# Fitting a nanobody to a surface of rings and charges

How do you cover a row of aromatic side chains without stranding the polar groups around them? That was the problem posed by a DUF4829 domain-containing protein from Clostridiaceae. Its site combined a helical stretch, bearing acids, amides and a tryptophan, with an aromatic C-terminal tail. No binder here was ever made or assayed: structures and binding effects alike were computed.

The target sequence: MFTGCTLTGLWYDGEISRKQADEWAEQYEAKEALVLLSNFDVDASGGDGSLNPNSTYTDWNWILVRNSDSEAWTLKTWGY

The starting nanobody, numbered sequentially along its chain: EVQLVESGGGLVQAGGSLRLSCVASGIKKKLLHSAWYRQPPGNERDWVATINFDRTHYADSVKGRFTVSRDNAKNTLYLQMNSLEPEDTATYYCWDNFYRIWGQGTLVTVSS

## The loops facing the helix

The first design put glutamine in place of both Asn52 and Phe53 in the binder's CDR2 loop, which rendered it more potent at binding in the prediction. Gln52 kept the asparagine's hydrogen bond to target Asn61. The phenylalanine had covered target Gln20, Glu23 and Trp24, whereas Gln53 met only Glu23, and the binder's framework gained contacts with target Asn52 and Pro53. An amide may suit that acidic neighborhood better than a ring, but neither replacement was tested alone. Both entered the parent sequence, the best design so far, against which the next was judged.

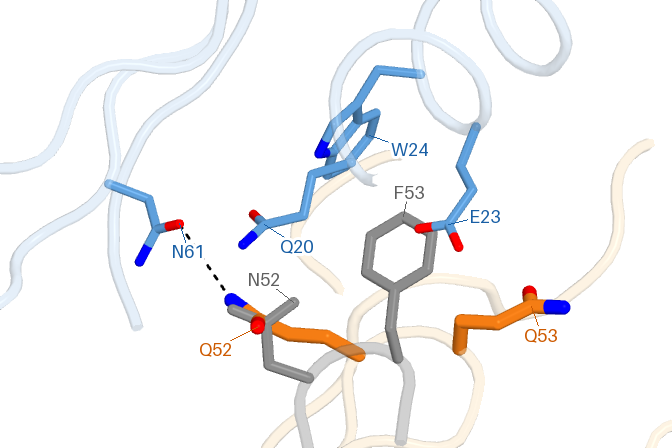
Glutamine in place of binder Asn52 and Phe53 near target Gln20, Glu23, Trp24 and Asn61, with old side chains gray, new ones orange and target residues blue. In every panel, a dashed line is a polar contact in that particular model; the description keeps to bonds found in a majority of the models.

With glutamine in place of His33, in CDR1, predicted affinity stood above that of the parent sequence. Both residues lay against target Trp24 and Tyr80, but the hydrogen bond moved from the Tyr80 backbone to target Asn61, while binder Gln52 switched to target Glu23. A flexible amide perhaps accommodated these polar partners more easily than a rigid ring. Gln33 was carried forward.

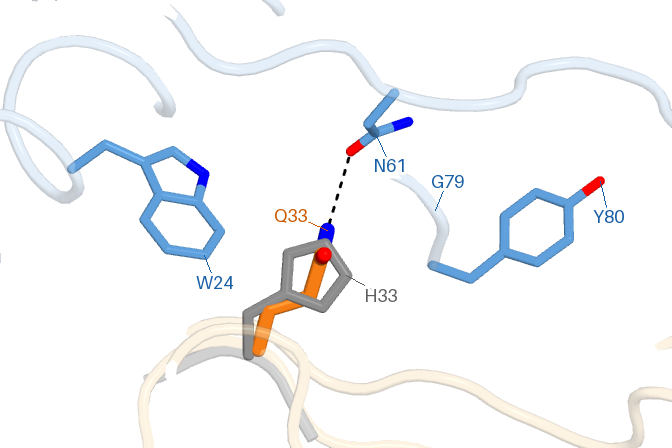
Glutamine in place of binder His33, with target Trp24, Asn61, Gly79 and Tyr80.

Honestly, phenylalanine in place of Leu32, next door, looked like a large step backward in the model. Both side chains met Glu23, Trp24 and Gln27 on the target helix, so the contacts offered no explanation. The ring may simply have fitted less well than the branched leucine.

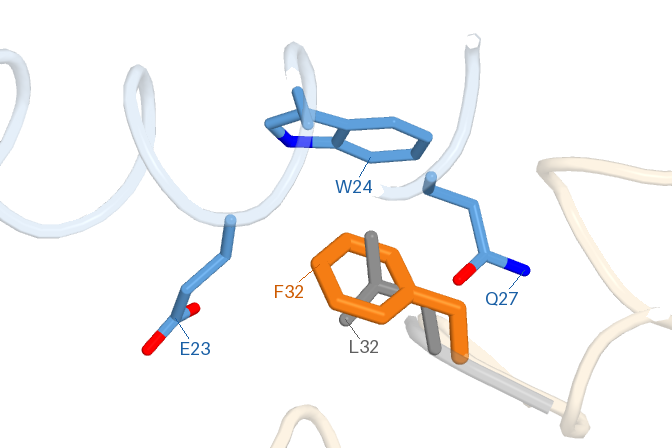
Phenylalanine in place of binder Leu32, with target Glu23, Trp24 and Gln27.

Serine in place of Arg55, in CDR2, rendered the binder less potent by prediction. The arginine had formed a salt bridge with target Glu23, and the short, neutral serine made no lasting contact. Binder Lys30 took up a bridge to that glutamate, apparently without making good the loss.

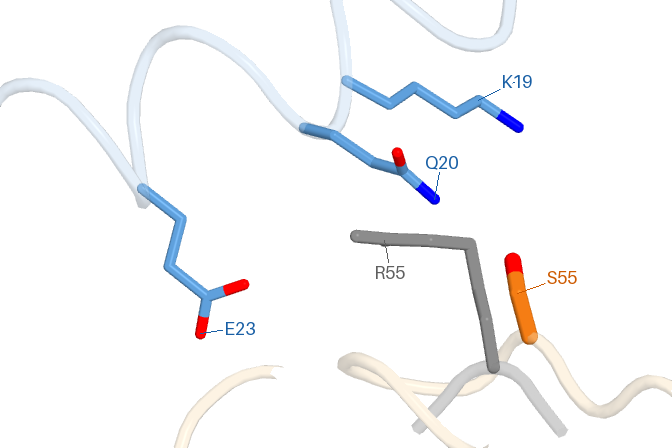
Serine in place of binder Arg55, with target Lys19, Gln20 and Glu23.

## The C-terminal tail and the helix beside it

With phenylalanine in place of Asn97, in CDR3, computed affinity stood far below that of the parent sequence. The asparagine side chain had hydrogen-bonded to target Thr77 and the Trp78 backbone. The ring gave up those bonds to lie against target Trp24, Trp78, Gly79 and Tyr80. Contacts shifted as far away as the framework, suggesting that its bulk disturbed the fit.

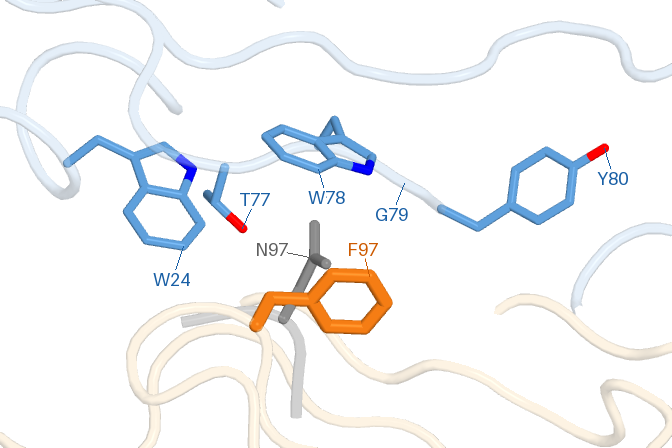
Phenylalanine in place of binder Asn97, with target Trp24 and Thr77 through Tyr80.

Tyrosine in place of Lys29 with methionine in place of Leu32, both in CDR1, honestly looked like a major predicted setback. Position 29 traded its salt bridge with target Glu29 for contacts around target Glu26, including a hydrogen bond to the backbone, while methionine kept leucine's neighbors. The lost charge pair, the altered shape or both could have been responsible.

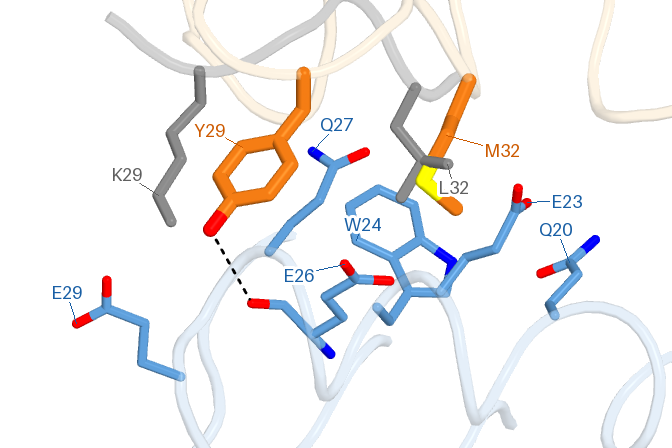
Tyrosine in place of binder Lys29 and methionine in place of Leu32, with target Glu23, Trp24, Glu26, Gln27 and Glu29.

Leucine in place of Asn97 rendered the binder more potent in the calculation. It surrendered the side-chain hydrogen bonds, kept the backbone bond to target Thr77, and nestled among target Trp24 and Thr77 through Tyr80. Binder Gln33 meanwhile moved its hydrogen bond from target Asn61 to the Tyr80 backbone. This hollow seemed to reward a nonpolar group less bulky than phenylalanine, and Leu97 joined the parent sequence.

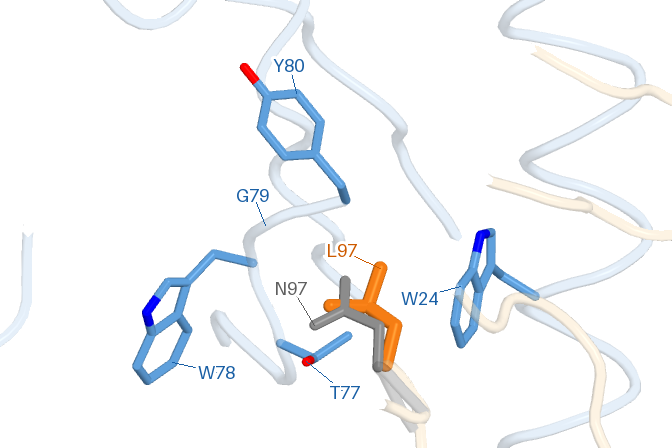
Leucine in place of binder Asn97, with target Trp24 and Thr77 through Tyr80.

After tyrosine in place of His57, in CDR2, and asparagine in place of Leu97, predicted affinity stood below that of the parent sequence. The tyrosine only grazed target Gln20, where histidine had made no regular contact. Asparagine recovered its hydrogen bonds but lost leucine's nonpolar contacts. Given the preceding design, that reversal was the likelier cause.

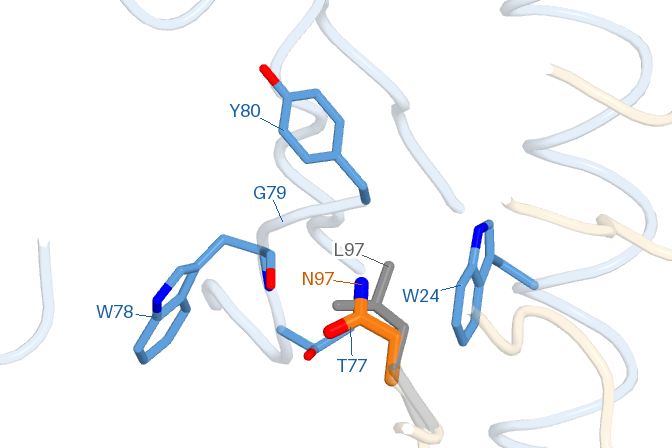
Asparagine in place of binder Leu97, with target Trp24 and Thr77 through Tyr80.

## Around CDR2 and CDR3

Honestly, serine in place of Gln52 looked like a wash in the model. The glutamine had rested against target Gln20 and hydrogen-bonded to Glu23, whereas serine scarcely reached Gln20. Binder Arg55 also lost its salt bridge, though new CDR2 contacts with target Ile16 and Lys19 may have compensated. The parent sequence kept Gln52.

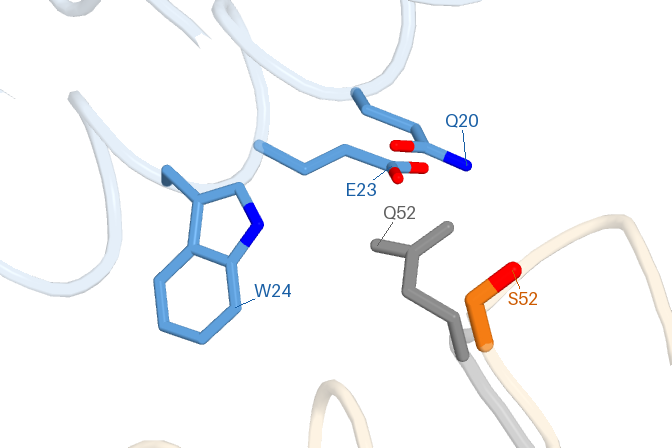
Serine in place of binder Gln52, with target Gln20, Glu23 and Trp24.

Glycine in place of Gln53 rendered the binder neither more nor less potent, as predicted. Contact with target Glu23 all but vanished, so this side chain probably contributed little. The glutamine stayed.

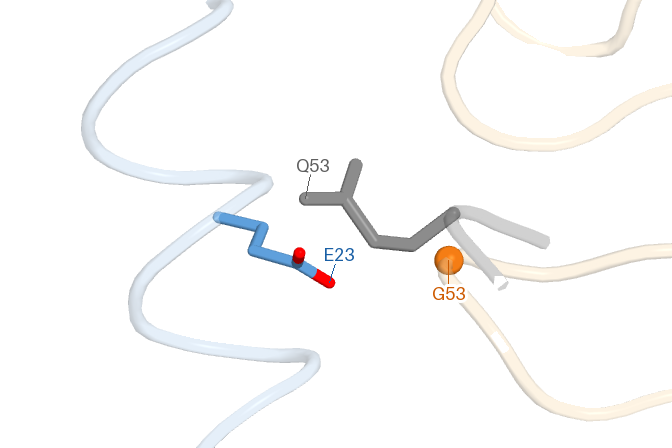
Glycine in place of binder Gln53, with target Glu23.

With phenylalanine in place of Gln53 and glutamine in place of Leu97, modelled affinity stood far below that of the parent sequence. The ring regained target Gln20 and Trp24. Gln97 hydrogen-bonded to target Asn61 but lost contact with Tyr80, as did binder Gln33. Burying an amide among aromatic rings may have been costly, though the two replacements could not be separated.

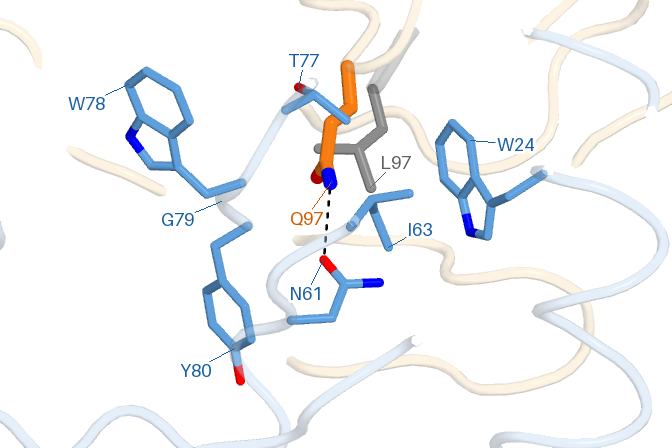
Glutamine in place of binder Leu97, with target Trp24, Asn61, Ile63 and Thr77 through Tyr80.

Arginine in place of Phe98, in CDR3, honestly looked like a draw in the prediction. Like the ring, it lay along target Trp24 and Tyr28, and it turned a contact with Gln27 into a hydrogen bond. Its long chain and flat tip could plausibly stand in for an aromatic face. Phe98 was retained.

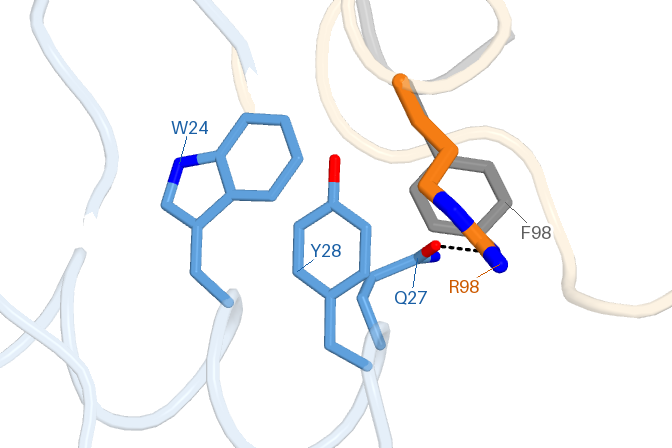
Arginine in place of binder Phe98, with target Trp24, Gln27 and Tyr28.

## The rim and center of the site

Serine in place of Lys30, in CDR1, left the binder's predicted potency about where it was. This residue held target Gln27 through a backbone hydrogen bond, which serine supplied too. The parent sequence went unchanged.

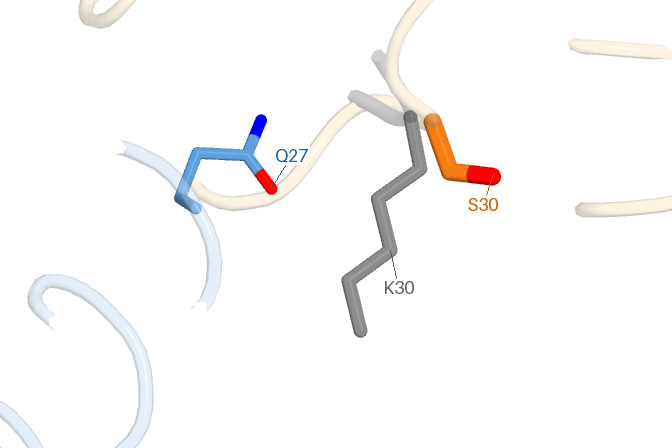
Serine in place of binder Lys30, with target Gln27.

With serine in place of Leu97, computed affinity stood far below that of the parent sequence. Of this residue's contacts, only the backbone bond to target Thr77 survived, and binder Thr50 also lost its bond to the target's Tyr80 backbone. Serine was presumably too small to fill the hollow, and it lacked the extra hydrogen bonds that asparagine had made.

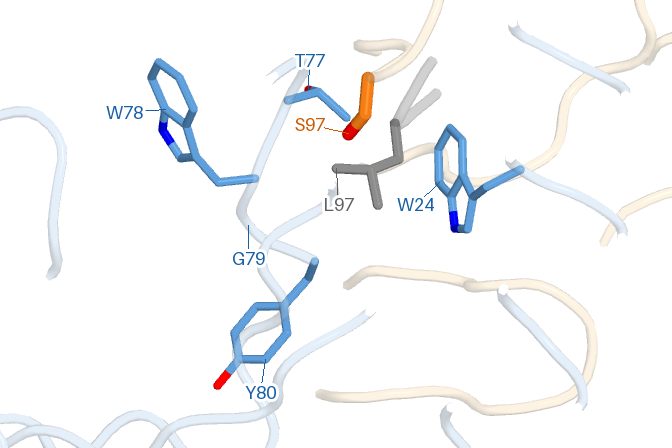
Serine in place of binder Leu97, with target Trp24 and Thr77 through Tyr80.

Honestly, glutamate in place of Leu97 looked like a long step backward in the model. It kept most of leucine's neighbors, losing target Tyr80, but its carboxylate found no hydrogen bond or salt bridge. Stripping water from an unpaired charge probably outweighed those contacts.

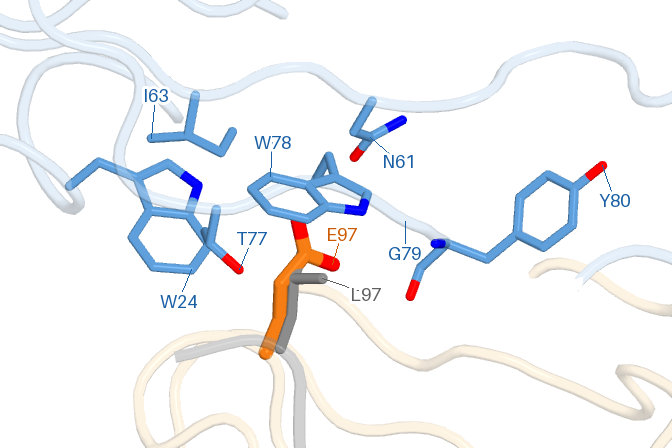
Glutamate in place of binder Leu97, with target Trp24, Asn61, Ile63 and Thr77 through Tyr80.

Valine in place of Arg100, in CDR3, rendered the binder neither more nor less potent by calculation. The arginine had lain against target Thr77 and Trp78 and hydrogen-bonded to both, while valine merely brushed Thr77. Those bonds were perhaps worth little in competition with water. Arg100 remained.

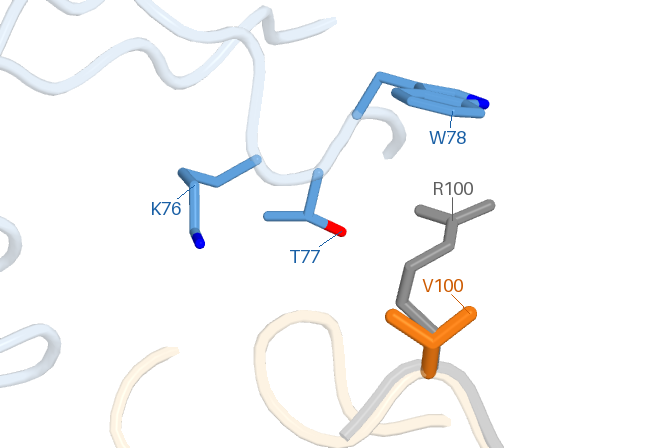
Valine in place of binder Arg100, with target Lys76, Thr77 and Trp78.

After methionine in place of Leu32 and asparagine in place of Arg100, predicted affinity stood far below that of the parent sequence. Methionine again met target Glu23, Trp24 and Gln27, but binder Gln33 lost contact with Trp24. Asparagine, like valine, hardly reached target Thr77. Since valine had been tolerated, suspicion fell on the methionine, although it was never tried alone.

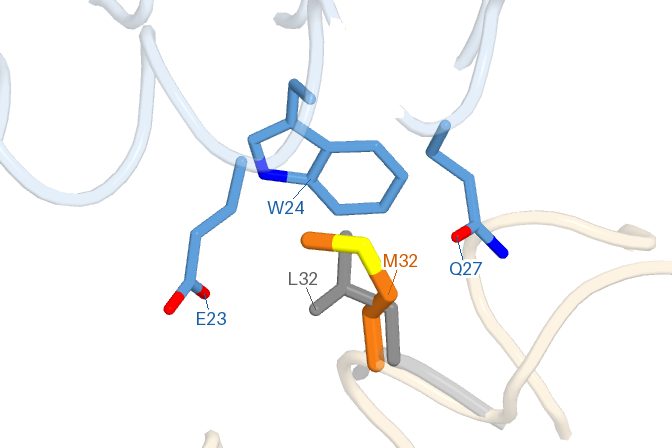
Methionine in place of binder Leu32, with target Glu23, Trp24 and Gln27.

Histidine in place of Gln33 honestly looked like a predicted step backward. Both residues met target Trp24 and Tyr80 and hydrogen-bonded to the Tyr80 backbone, so local contacts did not explain the difference. Farther off, binder Lys30 displaced Arg55 as the partner of target Glu23. The preference for glutamine therefore held even without its earlier bond to target Asn61.

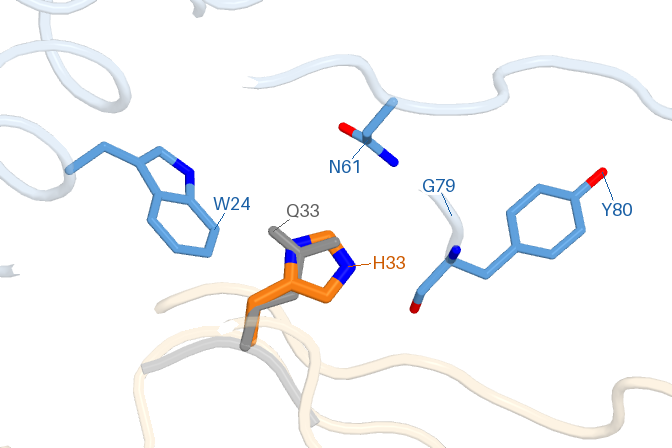
Histidine in place of binder Gln33, with target Trp24, Asn61, Gly79 and Tyr80.

Arginine in place of Trp95, at the base of CDR3, rendered the binder less potent in the model. The tryptophan had only skimmed target Tyr80, and arginine made no persistent contact. So small a change hardly accounted for the result; the ring may have helped support the binder's own loop.

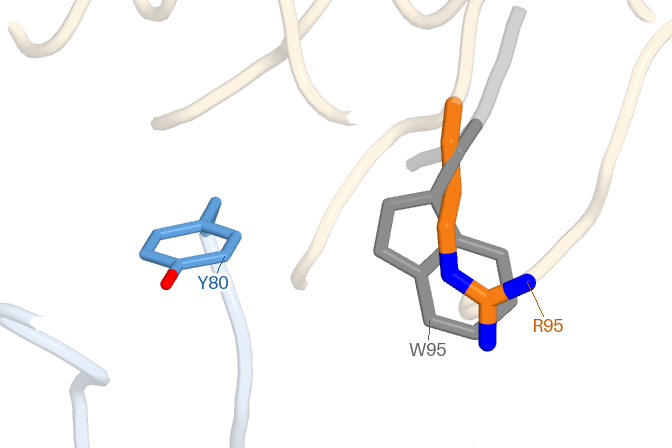
Arginine in place of binder Trp95, with target Tyr80.

## What this surface asks of a binder

The best design carried glutamine in place of His33, Asn52 and Phe53, and leucine in place of Asn97. It was predicted to bind far better than the starting nanobody, with a confidently modelled interface.

Its sequence: EVQLVESGGGLVQAGGSLRLSCVASGIKKKLLQSAWYRQPPGNERDWVATIQQDRTHYADSVKGRFTVSRDNAKNTLYLQMNSLEPEDTATYYCWDLFYRIWGQGTLVTVSS

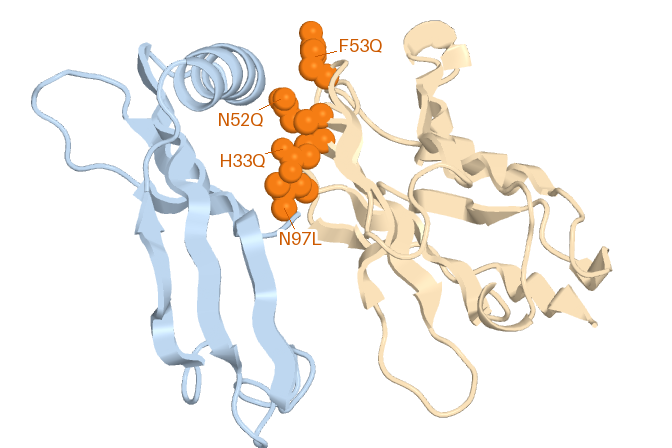
The whole final complex, with the target pale blue, the binder pale orange and side chains that differ from the start as orange spheres.

The predictions favored a center built on binder Leu97, a medium-sized nonpolar group between target Trp24 and the tail, with Leu32 against the helix and Gln33 beside Trp24 and Tyr80. They also favored keeping Trp95, and Arg55 near target Glu23. Lys29 paired with target Glu29, though its value was never isolated. Binder positions 30, 52, 53, 98 and 100 each tolerated the quite different side chain tried there alone, with 98 accepting either a ring or arginine against target Trp24 and Tyr28.

The things to avoid, by these predictions, were phenylalanine at 32 or 97, a small polar or acidic residue at 97, histidine at 33, and probably methionine at 32. At the center of this site, shape and nonpolar fit appeared to matter more than additional hydrogen bonds.